Shaping an antibody against a bacterial pyridoxamine 5'-phosphate oxidase domain protein

The target, a bacterial protein containing a pyridoxamine 5'-phosphate oxidase N-terminal domain: MSDLKRRIFDVAKELQLINVATITADGKPWVRYVMAKADSDLVFRFCTSLGSRKVDHIKKTPYVHISMGVANFETAKNWLQVQASAEVSMDRKERHSFWFDELKNYFSGPDDPDYCIVIARPSRIEFGTMGSMVPEVWEAGR

The starting antibody Fv, with its heavy chain (HC) and light chain (LC): VH: EVQLVESGGGLVQPKGSLKLSCAASGFIFENHYMNWVRQAPGKGLEWVARIKNMFDDYVTYYADSVKDRFTISRDDSQSMLYLQMNNLKTEDTAMYYCVRNMSKYWGQGTSVTVSS VL: DIQMTQSPASLSASVGETVTITCRASGNIDGNVAWFQQKQGKSPQLLVYNADYRLDGVPSRFSGSGSGTQYSLKINSLQPEDFGSYYCQHLTASSTTFGGGTKLEIK

Predicted structure:
Amino acid sequence: MSDLKRRIFDVAKELQLINVATITADGKPWVRYVMAKADSDLVFRFCTSLGSRKVDHIKKTPYVHISMGVANFETAKNWLQVQASAEVSMDRKERHSFWFDELKNYFSGPDDPDYCIVIARPSRIEFGTMGSMVPEVWEAGR
Amino acid sequence: EVQLVESGGGLVQPKGSLKLSCAASGFIFENHYMNWVRQAPGKGLEWVARIKNMFDDYVTYYADSVKDRFTISRDDSQSMLYLQMNNLKTEDTAMYYCVRNMSKYWGQGTSVTVSS
Amino acid sequence: DIQMTQSPASLSASVGETVTITCRASGNIDGNVAWFQQKQGKSPQLLVYNADYRLDGVPSRFSGSGSGTQYSLKINSLQPEDFGSYYCQHLTASSTTFGGGTKLEIK
Repeated sequence: MSDLKRRIFDVAKELQLINVATITADGKPWVRYVMAKADSDLVFRFCTSLGSRKVDHIKKTPYVHISMGVANFETAKNWLQVQASAEVSMDRKERHSFWFDELKNYFSGPDDPDYCIVIARPSRIEFGTMGSMVPEVWEAGR
Repeated sequence: EVQLVESGGGLVQPKGSLKLSCAASGFIFENHYMNWVRQAPGKGLEWVARIKNMFDDYVTYYADSVKDRFTISRDDSQSMLYLQMNNLKTEDTAMYYCVRNMSKYWGQGTSVTVSS
Repeated sequence: DIQMTQSPASLSASVGETVTITCRASGNIDGNVAWFQQKQGKSPQLLVYNADYRLDGVPSRFSGSGSGTQYSLKINSLQPEDFGSYYCQHLTASSTTFGGGTKLEIK
């Protein structure tokens, strides 16, 4: 694992609140908060409702952008801007492995027919560092 | 426990109007999308209308058979779903079900009869 | 909109037999199919979603399968409590379509 890949993973590995942008049917950006994390291969996952607007957007235009890593100006050190393709998954293993107890406020359990996982596979990630004007760039497949 | 209780059904003349209600309890209503599904006597199930939640701007969808005649709405503060039915036709005669999200939870239904 | 063609419309079978009900979609629906059982005078009950995912509490004699445009619900070793009507449903975020239904009568 390259040093940059490892540092990206360190920012993204823990479940956290992030922004994800989708493309509307008329080609405009639409952003919302989701709970997301990445694995060591830099695949990002977040949960949502199968009936949600963001799922409609992704099924029609399967590209997302993710911003994460900063909660406030005073604690900002590193952040990510992630350019990715996305797919909506109802796979049992995906849903069960992502499940956390706070989700019971929205779903009856990890087997709820409305509960789904979006899998985002980056083509490009920009790693920002506080005090630097130029991000470091990771690209899939080089 | 999730409960959905429909009301407001009854006998109505063709071209008349009727408003159905569904009282929801046992869950956080404002987080969920809601549907009406109907079943004519001796016939199959027919989806009627859907309303999304506040996060999706309460967007609505309708079956072609009811478009421009029926209006789905909700009141999140009272956990209520509604179906305003105008210009009713005899083919609207059915049991009407309140259904949460993608169809796991169904109410008991309320009967609507459109007859002269 | 996707049309769901369900067959057969009615079916008679004996206790212990295996039956299969099919739904054909007018276009690819990528496994977005649910199956329901409806007893006379009752609301429909979800059995299977995502084509093959059986809900907890549904007997293992019920199984869903299929892909693309062709989907099936199979009931192995039919029991007296299995009679009633069965429906497939195509689930989308915007709209939904039910199959025409199958009335299962047990002899």

The site includes a basic stretch of the target around R53 and K59, a helical patch at N105 and Y106, and an acidic loop running from D111 through P113 to D114, with M90, R92 and R95 nearby. Antibody residues carry HC or LC and are numbered sequentially along each chain; residues without a prefix belong to the target. All structures and binding effects here are computed, and none has been measured. Each trial modifies the reference, the best design so far, and is compared with it.

Trial 1, HC N31Y in CDR-H1, is predicted to stabilize the complex. The asparagine rests against Y106 alone, whereas the tyrosine reaches both N105 and Y106, probably because its ring covers more of the helix. HC F55 also meets Y106, while LC A93 leaves G51. This design becomes the reference.

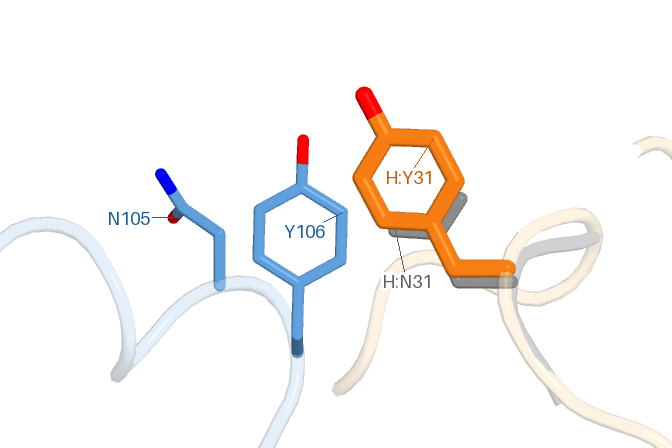
HC N31Y beside N105 and Y106, with the old side chain in gray, the new one in orange and target residues in blue. Only one of the repeated predictions is pictured each time, with dashes for its possible hydrogen bonds; the description keeps to bonds found in a majority of the models.

In trial 2, HC D56N in CDR-H2 is predicted to destabilize the complex severely. The aspartate lies against S52 and R53, forming a salt bridge with R53 and a hydrogen bond to its backbone. With asparagine, the antibody cannot be placed reliably. The two side chains are similar in shape, so the lost charge is the likely cause. The aspartate stays.

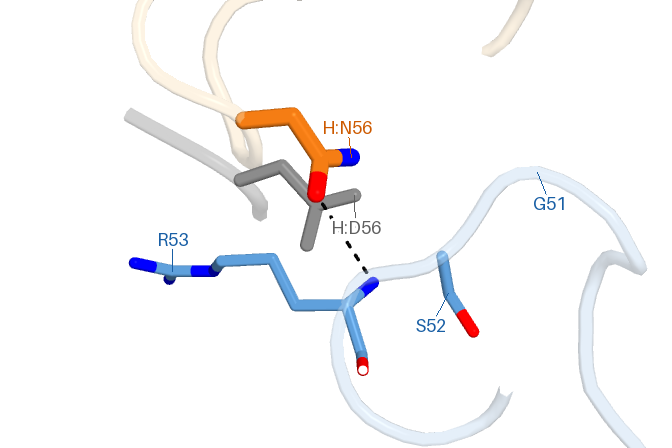
HC D56N with G51, S52 and R53.

Trial 3 combines HC E30R, HC Y31N, HC M102V and LC R54L, and the predicted destabilization is large. In the reference, HC Y31 covers N105 and Y106, HC M102 lies against L50 and D114, LC R54 grazes R92, and HC E30 has no lasting contact. The variant's binding geometry is uncertain. Shrinking two packing residues may contribute, but the four effects cannot be separated, and none is kept.

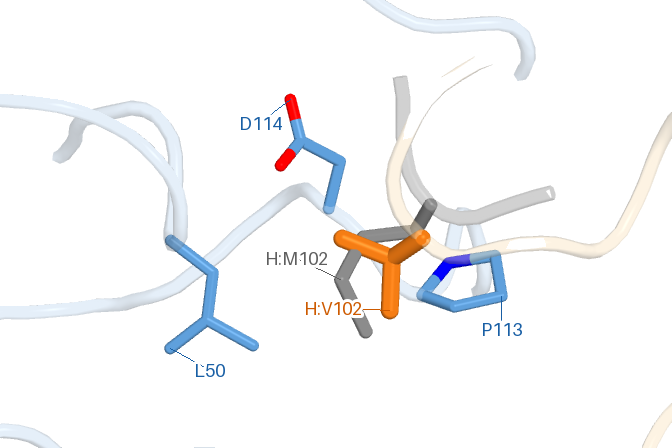
HC M102V near L50, P113 and D114.

Trial 4 brings HC Y31D, HC K52E, HC D57F and HC Y105H, which together are predicted to destabilize the complex. Each replaces a residue in contact: HC Y31 with N105 and Y106, HC K52 with the G51 backbone, HC D57 with R53 through a salt bridge, and HC Y105 with S108 through a hydrogen bond. No dependable model emerges to show which matters most, and the set is dropped.

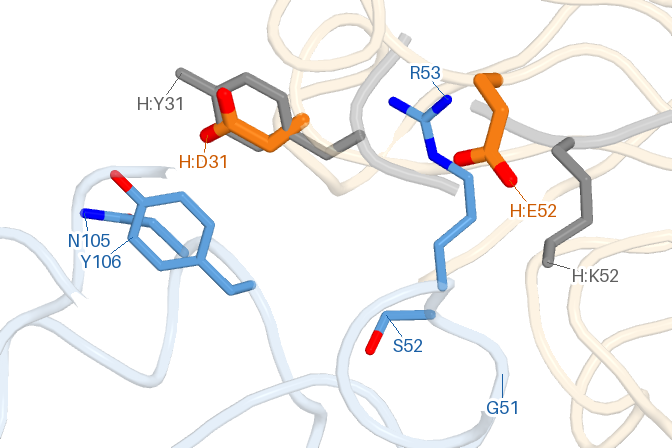
HC Y31D and HC K52E with G51, S52, R53, N105 and Y106.

HC S103G, in trial 5, leaves predicted stability essentially unchanged. Neither serine nor glycine at this CDR-H3 position holds a contact with the target. Elsewhere, the LC A93 backbone gains a hydrogen bond to the target's D56, and HC M102 loses touch with L50. The reference stands.

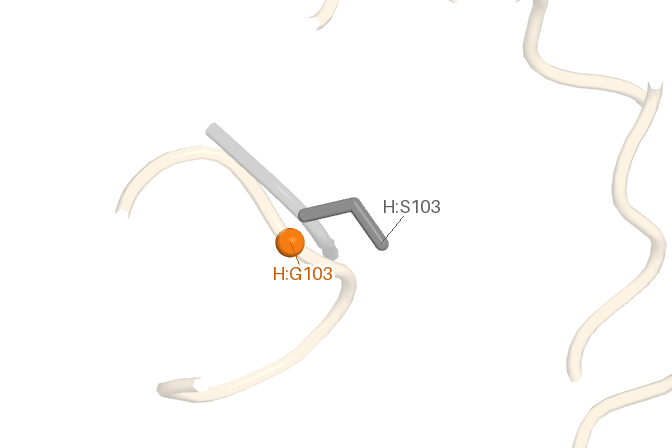
HC S103G, with no target residue close enough to draw.

Trial 6 tests HC M102F in CDR-H3, and it is predicted to destabilize the complex. Methionine fits against L50 and D114, but the phenylalanine variant has no convincing placement. A flexible chain may follow this surface better than a rigid ring can, so methionine remains.

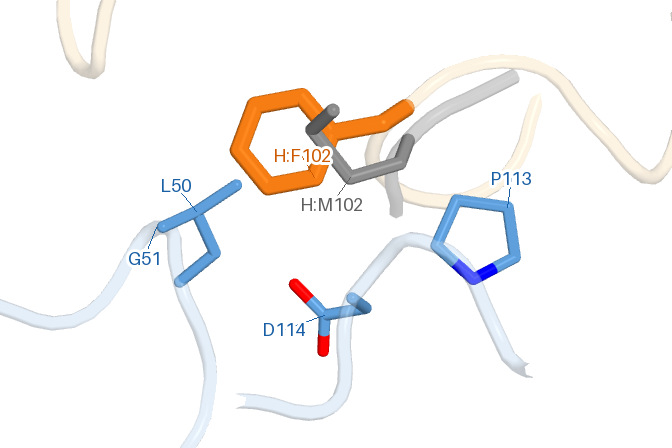
HC M102F among L50, G51, P113 and D114.

Trial 7 pairs HC S103G with LC N32D and is predicted to stabilize the complex. The glycine again makes no steady contact. In CDR-L1, the asparagine only brushes K59, while the aspartate forms a salt bridge with it. Since HC S103G alone was neutral, the new charge pair is the likely source of the gain. Both substitutions enter the reference.

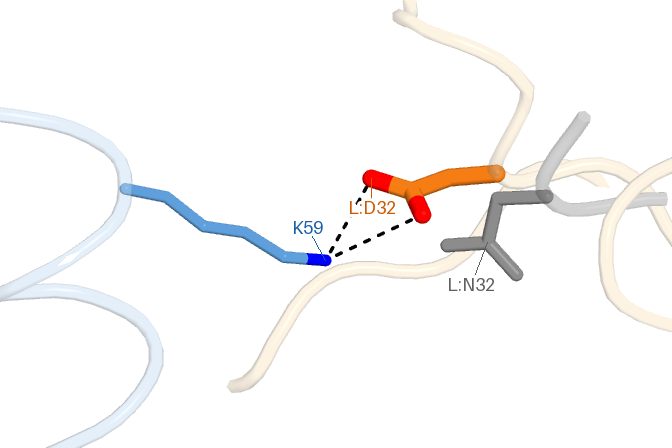
LC N32D next to K59.

With HC R100D, trial 8 gives a strong predicted destabilization. This CDR-H3 arginine makes only glancing contact with D112, yet replacing it leaves the docking unresolved. An aspartate may be repelled by the acidic loop, or the arginine may help hold CDR-H3 in shape. The substitution is discarded.

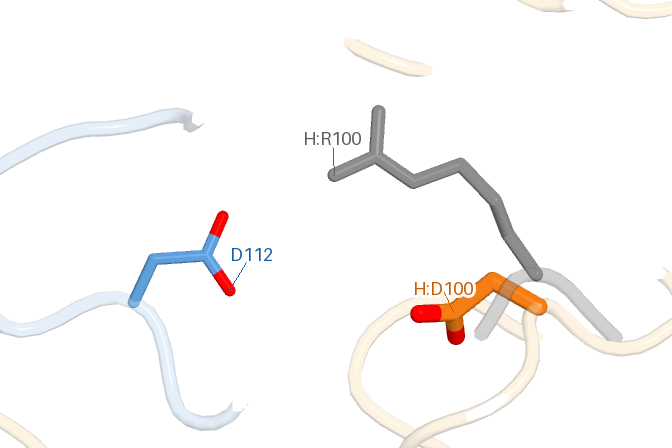
HC R100D near D112, with the variant laid onto the reference's pose.

In trial 9, HC Y31N, HC M102W, HC K104T and LC D32S are together predicted to destabilize the complex greatly. The set removes the tyrosine on N105 and Y106 and the acid paired with K59, undoing two earlier gains. It also replaces HC M102 and HC K104, which both touch P113, the lysine hydrogen bonding to S108 as well. With no trustworthy model, blame cannot be assigned to any one substitution, and the reference holds.

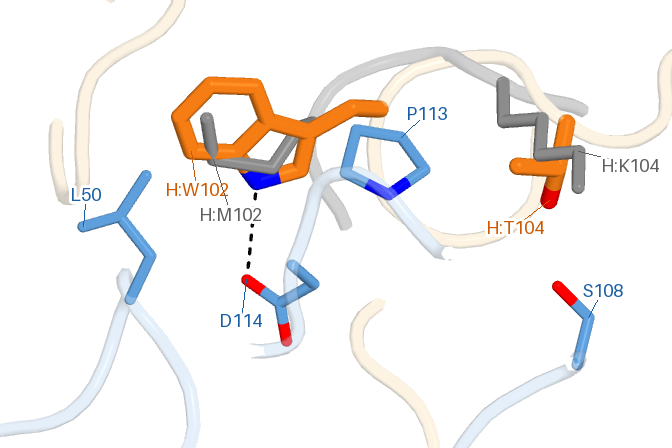
HC M102W and HC K104T with L50, S108, P113 and D114.

Trial 10, LC Y49S, is predicted to destabilize the complex sharply. Although it belongs to the framework, this tyrosine lies against M90, R95 and P113 and hydrogen bonds to R95 and the D111 backbone. The serine variant has no well-defined position on the target. Serine keeps a hydroxyl but presumably lacks the reach and surface to replace the ring, so tyrosine is retained.

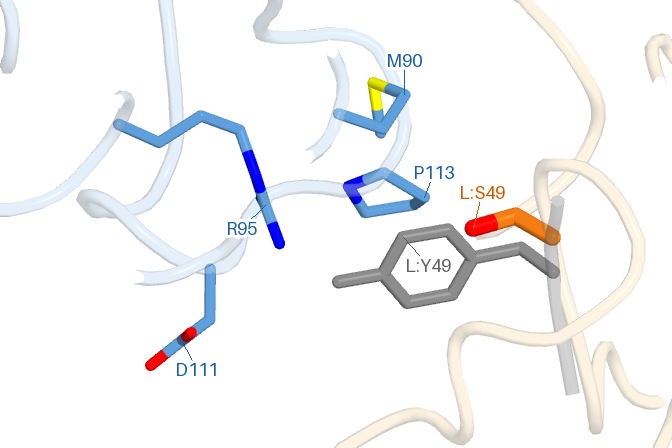
LC Y49S amid M90, R95, D111 and P113.

Trial 11 joins HC R100L with LC D56R, and the pair is predicted to destabilize the complex. In CDR-L2, an acid uncomfortably close to D111 becomes an arginine that forms a salt bridge with it. The leucine, meanwhile, gives up the light contact with D112. Losing HC R100 may outweigh the new bridge, though neither substitution is tested alone. Both are set aside.

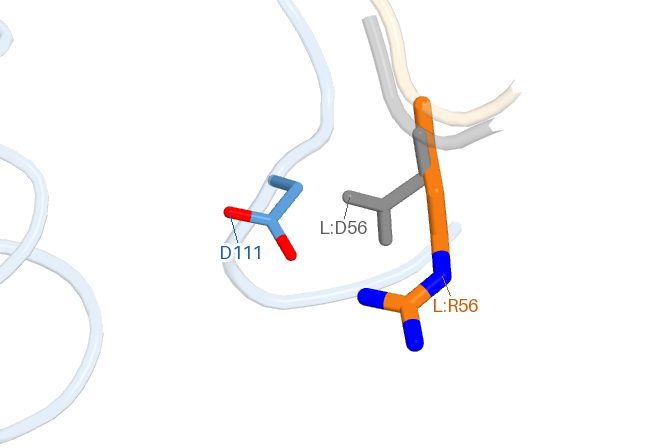
LC D56R beside D111.

For HC R100E, in trial 12, the prediction is again a large destabilization. The arginine's faint contact with D112 gives way to a complex that cannot be modelled with assurance. Acids of both lengths now fare badly, which suggests that charge matters here. The reference is unchanged.

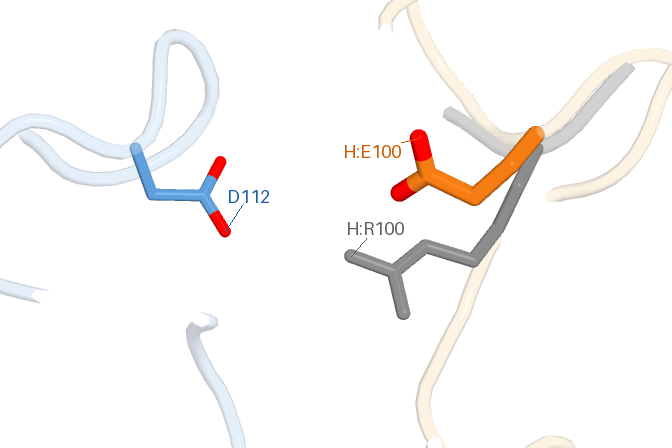
HC R100E near D112, with the variant overlaid on the reference's pose.

Trial 13, HC N53D in CDR-H2, is predicted to stabilize the complex. Neither residue touches the target consistently, so direct contacts do not explain the result. Elsewhere, HC N101 gains a hydrogen bond to D114 and LC A93 settles against R53, while HC F55 loses its backbone hydrogen bond to R53 and LC Y49 its packing on R95. The effect may be indirect, through loop shape or attraction to the basic stretch. The substitution is carried forward.

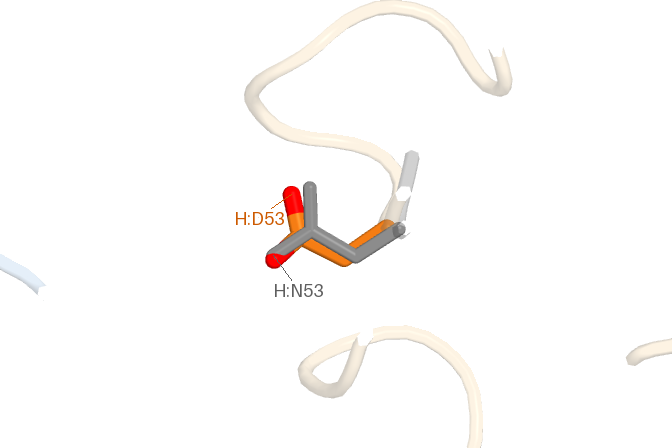
HC N53D, with no target residue near enough to be shown.

Trial 14 combines HC K52H, HC R100K, HC N101D and HC K104T and is predicted to stabilize the complex substantially. The histidine only skims G51, where lysine hydrogen bonded to the backbone. HC K100 keeps a positive charge but has no steady contact. HC D101 trades a hydrogen bond to D114 for a like charge beside it, and HC T104 packs against P113 as lysine did. These mostly look like losses and do not explain the gain. New contacts of HC Y33 with D114 and HC D56 with S52 hint at a better overall fit, but no single substitution can be credited. All four are kept.

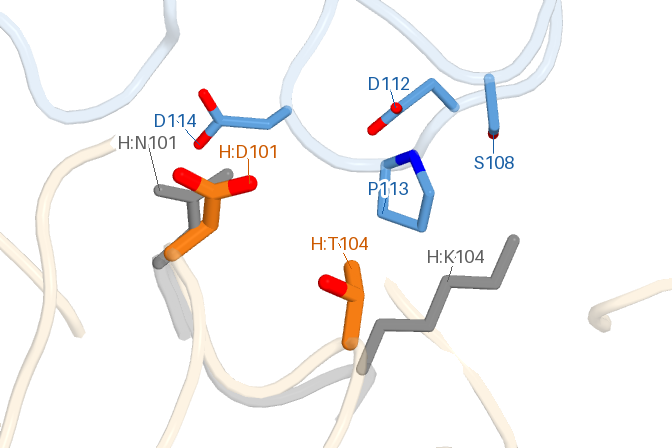
HC K104T and HC N101D with S108, D112, P113 and D114.

That design is the best overall. It carries HC N31Y, K52H, N53D, R100K, N101D, S103G and K104T, plus LC N32D. Its interface is modelled with confidence, and its predicted stability is far above that of the starting complex.

The final sequence: VH: EVQLVESGGGLVQPKGSLKLSCAASGFIFEYHYMNWVRQAPGKGLEWVARIHDMFDDYVTYYADSVKDRFTISRDDSQSMLYLQMNNLKTEDTAMYYCVKDMGTYWGQGTSVTVSS VL: DIQMTQSPASLSASVGETVTITCRASGNIDGDVAWFQQKQGKSPQLLVYNADYRLDGVPSRFSGSGSGTQYSLKINSLQPEDFGSYYCQHLTASSTTFGGGTKLEIK

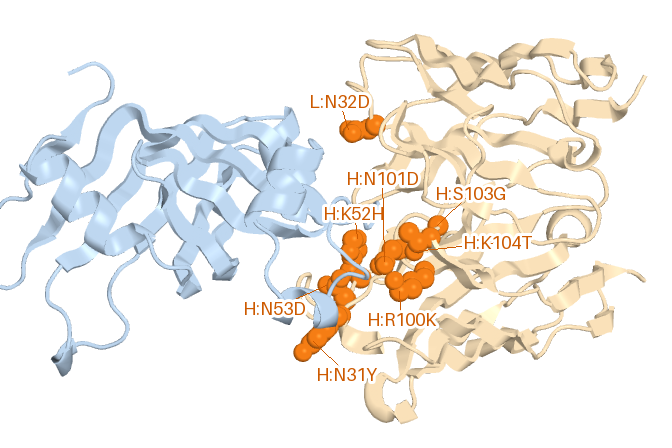
The final complex, with the target in pale blue, the antibody in pale orange and side chains that differ from the start as orange spheres.

Against this target, the predictions favor acids facing the basic stretch: HC D56 and HC D57 at R53, and LC D32 at K59, with HC D53 helping indirectly. They favor tyrosine at HC 31, over N105 and Y106, and at LC 49, where it spans M90, R95, D111 and P113. Near the acidic loop, they prefer flexible methionine at HC 102 and a positive side chain at HC 100, while HC 103 accepts serine or glycine. They argue against neutralizing HC D56, shrinking LC Y49, or placing an acid at HC 100 or a bulky ring at HC 102. Charge matching alone is an incomplete guide, since the best predicted design still has HC D101 beside D114 and LC D56 beside D111.